Aromatic contacts between an antibody and a DUF6984 protein

A tryptophan on a strand of the target, a DUF6984 domain-containing protein from Bacteroidota, lies amid the rings of an antibody Fv. Nothing here is measured in a lab: structures and outcomes alike are computed predictions.

Target: MQREIKQKEKDLIAYLLEQLPTNSNQYRIPLQVTELQDGGMGSIRLTDKGRHHKDLIQMQYVDVDGQMVIITLTESHAGELFELDIWKVDFSALKQYPTVEELKPLS

Starting Fv, numbered sequentially along each chain: VH: QVQLQQPGAELVKPGASVKMSCKASGYTFTSFGMTWVKQRPGQGLEWIGDIFPLFDYANYNEKFKSKATLTVDTSSSTAYMQLRSLTSEDSAVYYCARNGIYSYSEYGILDYWGQGTSVTVSS VL: DIVLTQSPVSLAVSLGQRATISCRASESIDDQFGAFLYWYQQKPGQAPKLLIYRASNLASGIPARFSGSGSRTDFTLTIHPVEADDVATYYCQQFKYGVTTFGGGTKLEIK

A model of the two together, with the target as the first chain:
């Protein structure tokens, strides 16, 4: 079931695209997304078609409960944005959605 | 070529501890989790826990929290499992397996396995 | 904990015929894009090998005669046609919220 993308999600994806080593103009941020049933970590599917192909970029975030989070933007085989994946190390629900200022490169 | 190398056998005495290794090669060690699995002779597979090397963080099956400790050495791309207070119930083959973790689509896939370490606890 | 129940415990199938192995989960393990259900083959003296991931996707290098299907709580591994090399024990696995469980195994023999 699709819903409208939230501004926080849009801002996060836009920031991640800006961090790509090449020009990110080829990617379009969708207006509609699907929430994934990941236990409240906040992952979303960005297209209703295709399959995961590759990871575009990963960044880390520390949630307010001190748990480590990895944020991954992926693409499909068709070269479209596929998922914004939010993985929290203990698989618990995300307490606070990250702002772009809170993101750090993995290393 | 992804490989997970484990020692073939460990012979140990009751009450002792054993620490076994799982040396990874052919991929970026911190980009995947490592899962440990127990299999007693003639029995099925039993999940012990996962360790995520990027954060040096382990999730355990409750049954194994007092038995096993999972660690990593990222500089050598090696995961370790220590079993303590060994009894005959711990005689088994112990596998390590690579676990996808960062992408929703990859969660829980155990795509490459070590050959297993056979632990024999002799009385 | 999500319990996986496999059936049958063992089966014997003639060469060239179809083998059907069932795995039932104690609660739903899927979402709108598939299930967190995996199948493994273990030959005697060897480590398990991944066959199927996300219920129905064939792993790299696995012959197309292996297939997976099902949703929610009921899943099936199908081998057709059965070959001599398929003598093994087959395990289903689930992964939900960071917890892995395995089915009890199904032993396939050639009759």
């Amino acid at each position: 079931m699709q819903r409208e993308i939230k501004q926080k999600e849009k801002d996060l994806i836009a920031y991640l695209l800006e961090q790509l080593p090449t020009n990110s103009n080829q990617y379009r941020i969708p207006l509609q997304v699907t929430e994934l049933q990941d236990g409240g970590m906040g992952s979303i599917r960005l297209t209703d078609k295709g399959r995961h192909h590759k990871d575009l970029i990963q960044m880390q975030y520390v949630d307010v409960d001190g748990q480590m989070v990895i944020i991954t933007l992926t693409e499909s085989h068709a070269g479209e944005l596929f998922e914004l994946d939010i993985w929290k190390v203990d698989f618990s629900a995300l307490k606070q959605y990250p702002t772009v200022e809170e993101l750090k490169p993995l290393s | 070529q992804v490989q997970l190398q484990q020692p073939g056998a460990e012979l140990v005495k009751p009450g002792a501890s054993v620490k076994m290794s799982c040396k990874a090669s052919g991929y970026t060690f911190t980009s995947f989790g490592m899962t440990w699995v127990k299999q007693r002779p003639g029995q099925g597979l039993e999940w012990i826990g996962d360790i995520f090397p990027l954060f040096d963080y382990a999730n355990y099956n409750e049954k194994f929290k007092s038995k096993a400790t999972l660690t990593v050495d990222t500089s050598s791309s090696t995961a370790y499992m220590q079993l303590r207070s060994l009894t005959s119930e711990d005689s088994a083959v112990y596998y390590c397996a690579r676990n996808g973790i960062y992408s929703y689509s990859e969660y829980g896939i155990l795509d490459y396995w070590g050959q297993g370490t056979s632990v024999t606890v002799s009385s | 904990d999500i319990v996986l129940t496999q059936s049958p415990v063992s089966l014997a199938v003639s060469l060239g015929q179809r083998a059907t192995i069932s795995c039932r989960a104690s609660e739903s393990i899927d979402d709108q894009f598939g299930a967190f259900l995996y199948w493994y083959q273990q030959k005697p003296g060897q480590a398990p090998k991944l066959l199927i991931y996300r219920a129905s996707n064939l792993a790299s290098g696995i012959p197309a005669r292996f297939s997976g299907s099902g949703s929610r709580t009921d899943f099936t591994l199908t081998i057709h046609p059965v070959e001599a090399d398929d003598v093994a024990t087959y395990y289903c696995q689930q992964f939900k919220y960071g917890v892995t469980t395995f089915g009890g195994g199904t032993k396939l023999e050639i009759k």

The first variant changes heavy-chain S to H at position 103 and S to T at 105, and light-chain N to E at 57. S103 hydrogen-bonds to target D85, S105 grazes target E83, and N57 hydrogen-bonds to target R51. Predicted binding is essentially unchanged, so the starting design stays. H103 bonds to target D55 instead and E57 forms a salt bridge with R51, perhaps an even trade.

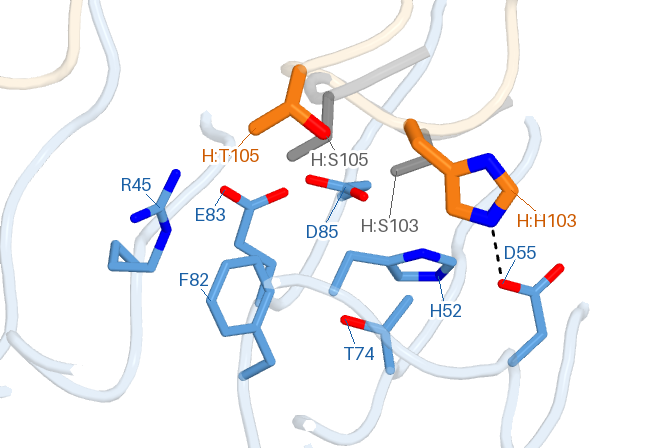
Heavy-chain S to H at 103 and S to T at 105 near target H52, D55 and D85, with old side chains gray, new ones orange and target residues blue. In every panel, a dashed line is a polar contact in that particular model; the text follows the consensus of the predictions, so the two can differ.

Next come heavy-chain N to Y at position 59 and Y to L at 102, with light-chain G to V at 98. N59 bonds to the backbone of target V89, Y102 rests on target I70 and W87, and G98 skims target F91. The variant is expected to be a weaker binder. L102 keeps those neighbours, but Y59 finds no partner and heavy-chain Y57 leaves V89 and D90, suggesting a loosened CDR-H2.

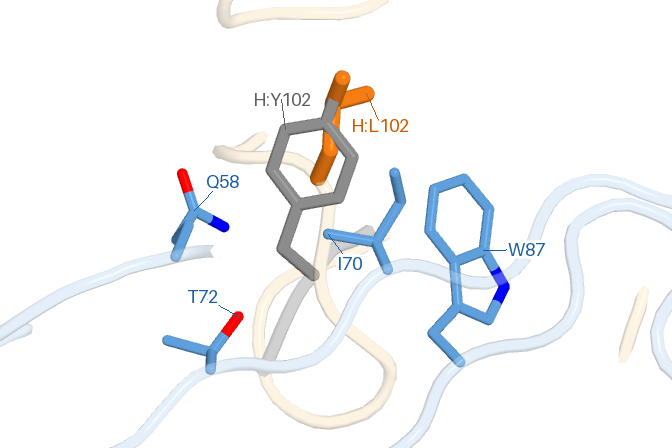
Heavy-chain Y to L at 102, with target I70 and W87.

Heavy-chain N to I at position 59 and S to E at 103 replace the partners of target V89 and D85, while light-chain G to R at 98 adds bulk beside target F91. These edits are expected to hurt greatly. No reliable pose emerges, though repulsion between E103 and D85 is plausible.

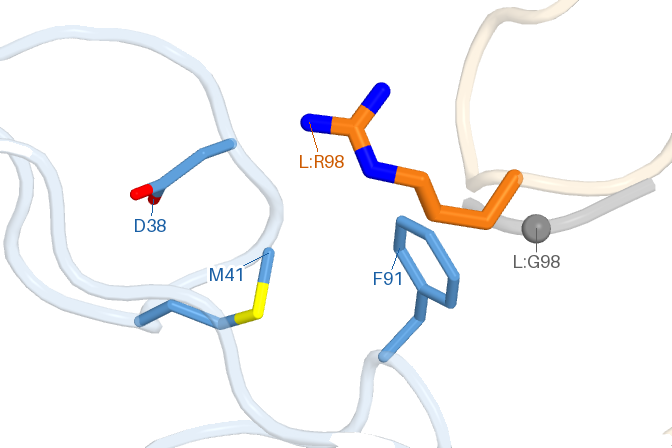
Light-chain G to R at 98 near target D38, M41 and F91, with the variant laid onto the earlier pose.

Heavy-chain Y104, in CDR-H3, lies along target L36, Q37 and D38, its backbone bonded to D85; light-chain F33 covers target T34, L36 and R45. With Y to I at position 104 and F to W at 33, a much weaker binder is expected. W33 retains L36 and R45, but I104 abandons the loop and the D85 bond, probably lacking tyrosine's reach.

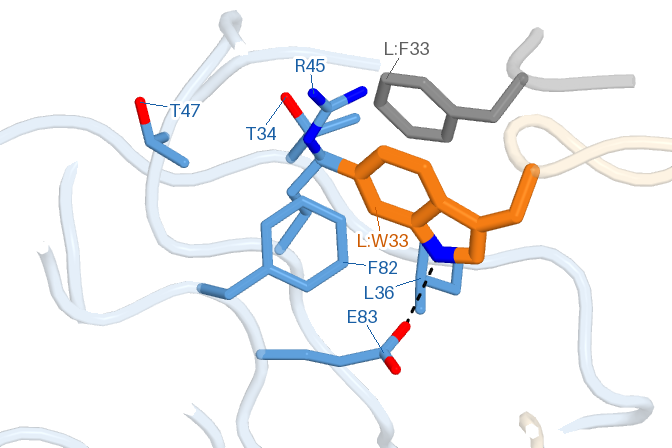
Light-chain F to W at 33, with target T34, L36 and R45.

Another variant changes heavy-chain I to N at position 101, E to H at 106 and Y to E at 107. I101 touches target W87, E106 brushes target H52, and Y107 meets target M41, W87 and F91. The combination is expected to hurt badly. None of the new residues holds a contact, and glutamate likely suits that hydrophobic patch poorly.

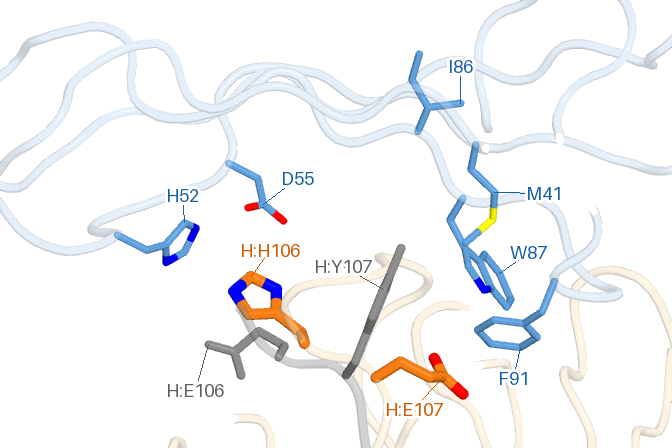
Heavy-chain Y to E at 107 and E to H at 106, with target H52, W87 and F91.

Heavy-chain S to T at position 103 and E to F at 106 accompany light-chain Q to E at 32. The old residues bond to target D85, brush target H52 and lean on target T34, respectively. This variant is expected to be a stronger binder and becomes the best design so far. F106 settles against H52, while T103 and E32 make only glancing contact. The new ring, or one less acid near target carboxylates, may explain the gain.

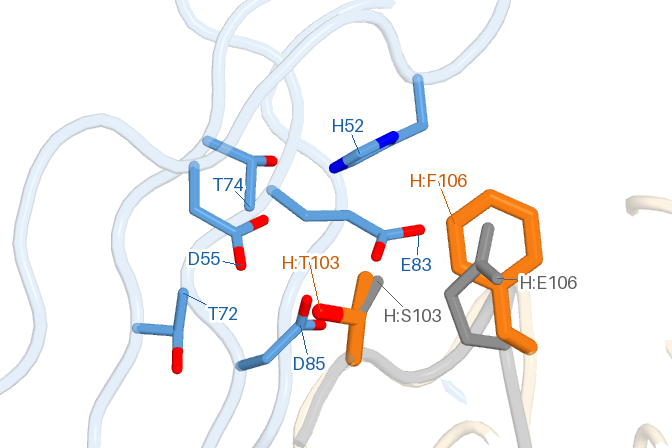
Heavy-chain S to T at 103 and E to F at 106, with target H52, D55 and D85.

On that background come heavy-chain Y to L at position 57 and Y to N at 104, with light-chain D to T at 31. Y57 covers target V89 and D90, Y104 lines the target's L36–D38 loop, and D31 grazes Q37 there. A far weaker binder is expected. The pose is too uncertain to interpret, although losing both rings is a likely cause.

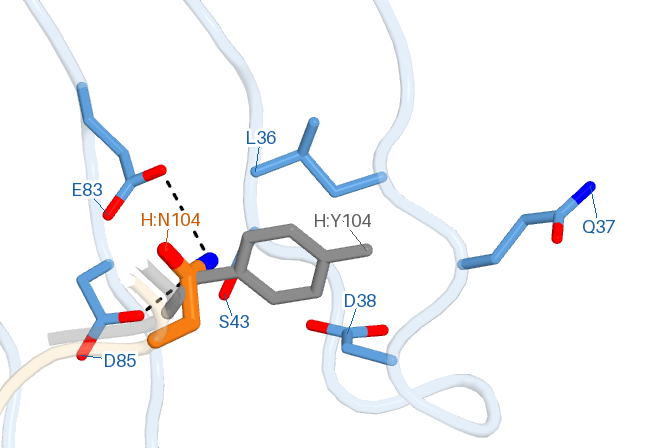
Heavy-chain Y to N at 104, with target L36, Q37 and D38.

Heavy-chain F55 spans target M68, I70, W87 and V89. F to I at position 55 joins light-chain F to Q at 33, against target T34, L36 and R45, and N to E at 57, near target R51. Together they are expected to hurt severely. I55 misses I70 and W87; Q33 bonds to R45 and E57 pairs with R51, but these polar gains apparently cannot replace aromatic surface.

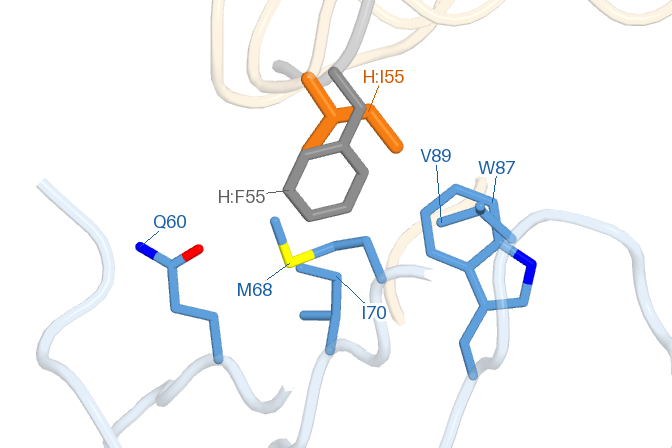
Heavy-chain F to I at 55, with target M68, I70, W87 and V89.

Heavy-chain T to D at position 103 alters a residue close to target D55, E83 and D85, and light-chain G to M at 98 alters one skimming target F91. The result is expected to be a much weaker binder. The antibody docks differently, with M98 on target V89 and D90. Acid facing acid, or crowding at 98, could displace it.

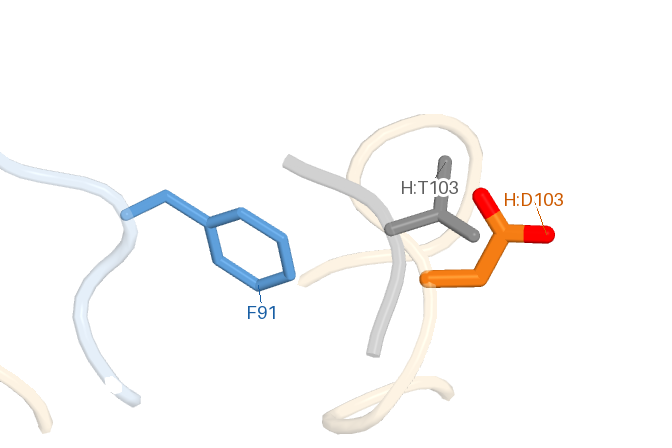
Heavy-chain T to D at 103 with target F91, the old binder laid onto the new pose.

Heavy-chain Y to L at position 57, over target V89 and D90, returns with light-chain Y to F at 53 and N to D at 57. Y53 hydrogen-bonds to target R51, which N57 brushes. This set is expected to hurt. L57 keeps only V89, and F53 lacks the bonding hydroxyl; a salt bridge from D57 to R51 seems insufficient compensation.

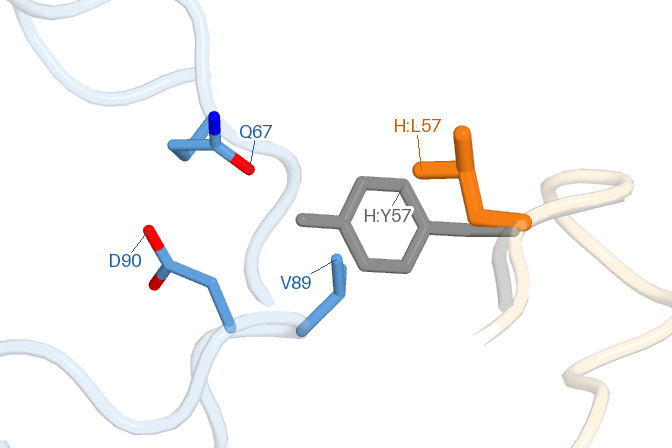
Heavy-chain Y to L at 57, with target Q67, V89 and D90.

Heavy-chain I to P at position 101 replaces a neighbour of target W87, and light-chain K to R at 96 replaces a residue without lasting target contact. The pair is expected to help, and carries forward in the best design so far. R96 bonds to the backbone of target Q37. P101 has no steady contact but may shape CDR-H3, since heavy-chain T103 and S105 now engage target D85.

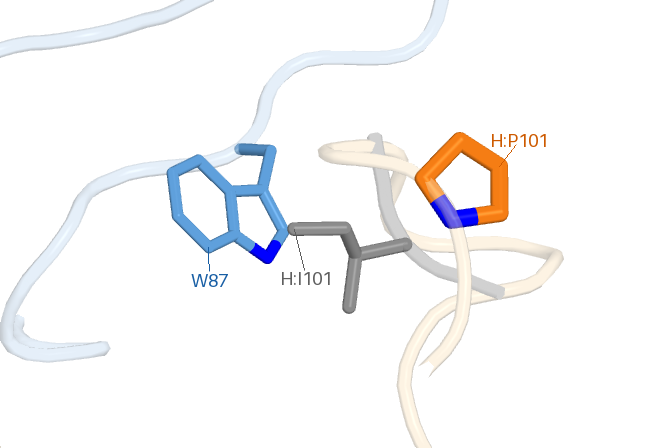
Heavy-chain I to P at 101, with target W87.

The following variant changes heavy-chain T to I at position 103, against target D85, and F to W at 106, against target H52, plus light-chain F to I at 33, over target T34, L36 and R45. It is expected to be a weaker binder. The heavy-chain contacts persist, but I33 retains only R45 and light-chain E32 loses its bond to the target Q37 backbone, pointing to CDR-L1.

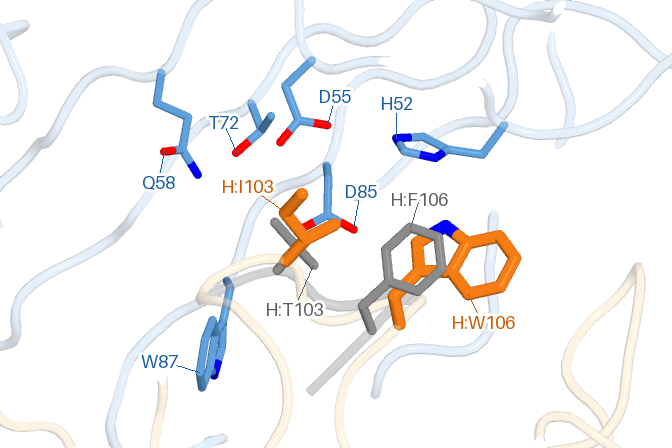
Heavy-chain T to I at 103 and F to W at 106, with target H52, T72 and D85.

In the light chain, D to E at position 31, A to V at 55 and Y to N at 97 arrive together. D31 grazes target L36 and Q37, A55 has no steady partner, and Y97 covers target D38 and G39. They are expected to hurt considerably. E31 meets Q37, but N97 leaves the loop and light-chain E32 loses its Q37 bonds. Asparagine probably cannot cover glycine's exposed backbone as a ring does.

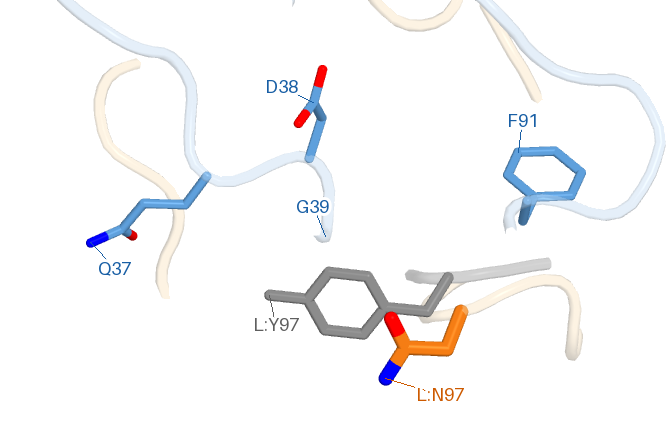
Light-chain Y to N at 97, with target D38, G39 and F91.

Heavy-chain Y to M at position 102, on target I70 and W87, is combined with light-chain E to V at 32, hydrogen-bonded to target Q37, and F to M at 95, on target F91. A weaker binder is expected. Both methionines keep their partners, whereas V32 touches Q37 without bonding. Lost polar contacts or poorer ring packing could be responsible.

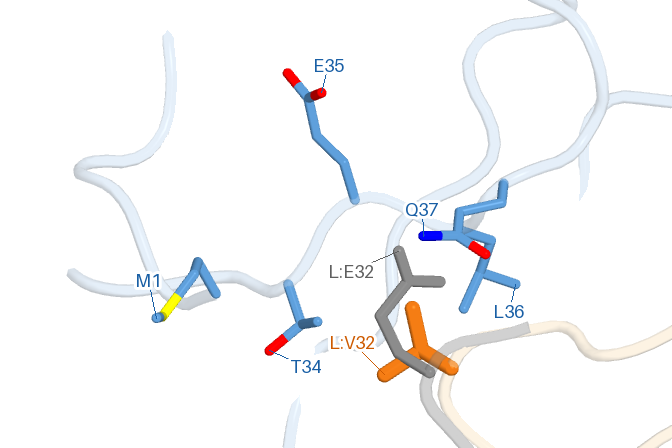
Light-chain E to V at 32, with target T34, L36 and Q37.

Heavy-chain Y to R at position 107 replaces a ring on target W87 and F91, while light-chain E to G at 32 and Y to N at 97 replace partners of the target's Q37–G39 loop. This is expected to hurt greatly. R107 keeps W87 and bonds to the backbone of target I86, but loses F91. G32 and N97 largely release the loop, likely compounding the loss.

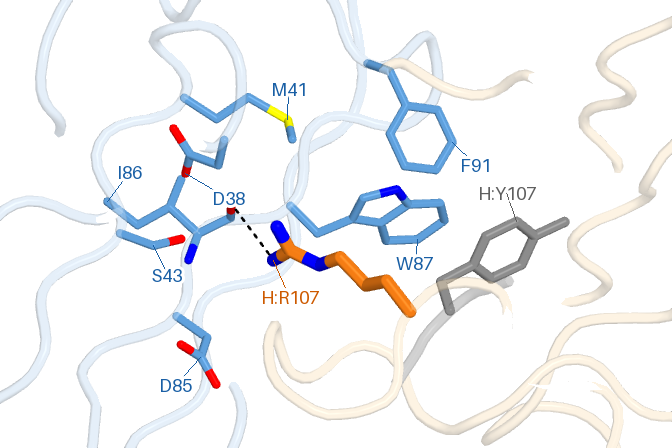
Heavy-chain Y to R at 107, with target I86, W87 and F91.

Heavy-chain Y to K at position 102 and Y to R at 104 come with light-chain D to Y at 30. Y102 touches target I70 and W87, Y104 touches target L36, D38 and M41, and D30 skims target Q37. The variant is expected to be a far weaker binder. K102 loses I70, R104 loses L36 and Y30 finds nothing, suggesting that charged chains substitute poorly for rings here.

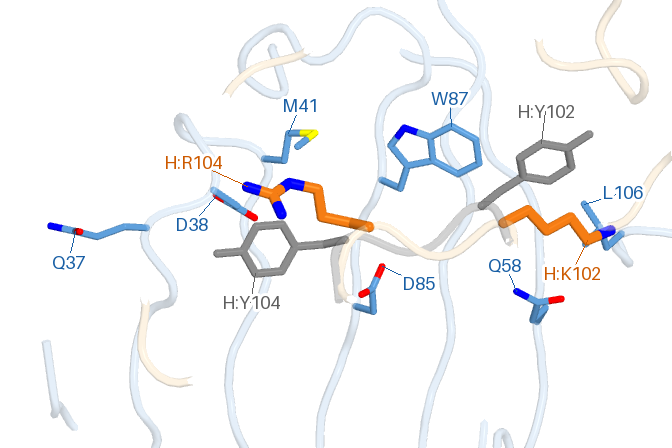
Heavy-chain Y to R at 104 and Y to K at 102, with target D38, M41 and W87.

The best design overall carries heavy-chain P101, T103 and F106 with light-chain E32 and R96. Its modelled interface is confident, and it is expected to be a much stronger binder than the start.

Final Fv: VH: QVQLQQPGAELVKPGASVKMSCKASGYTFTSFGMTWVKQRPGQGLEWIGDIFPLFDYANYNEKFKSKATLTVDTSSSTAYMQLRSLTSEDSAVYYCARNGPYTYSFYGILDYWGQGTSVTVSS VL: DIVLTQSPVSLAVSLGQRATISCRASESIDDEFGAFLYWYQQKPGQAPKLLIYRASNLASGIPARFSGSGSRTDFTLTIHPVEADDVATYYCQQFRYGVTTFGGGTKLEIK

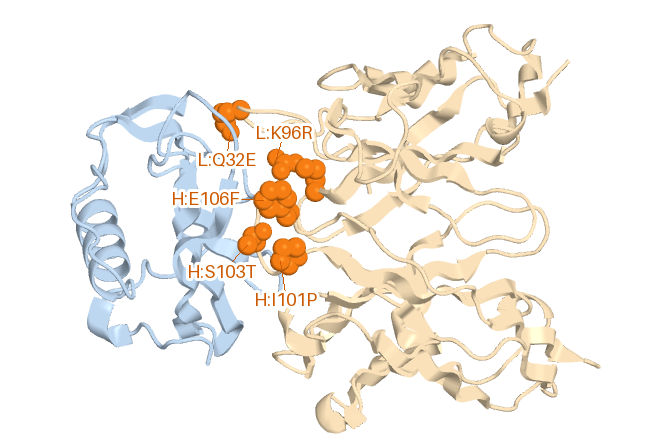
The final complex, with target pale blue, binder pale orange and side chains that differ from the start as orange spheres.

Because edits come in groups, individual preferences remain inferences. The predictions favor aromatic cover over target I70, W87, V89 and F91, supplied by heavy-chain F52, F55, Y57, Y102 and Y107 and light-chain F95, with heavy-chain N59 bonding to the V89 backbone. Along target T34–G39 they favor the rings of heavy-chain Y104 and light-chain F33 and Y97, plus hydrogen bonds to Q37 from light-chain E32 and R96. Small hydroxyl residues at heavy-chain 103 and 105 suit target D85, and phenylalanine at 106 suits target H52. The predictions disfavor acids at heavy-chain 103, bulk at light-chain 98, and trading interface rings for aliphatic or polar side chains, while salt bridges to target R51 show no net benefit.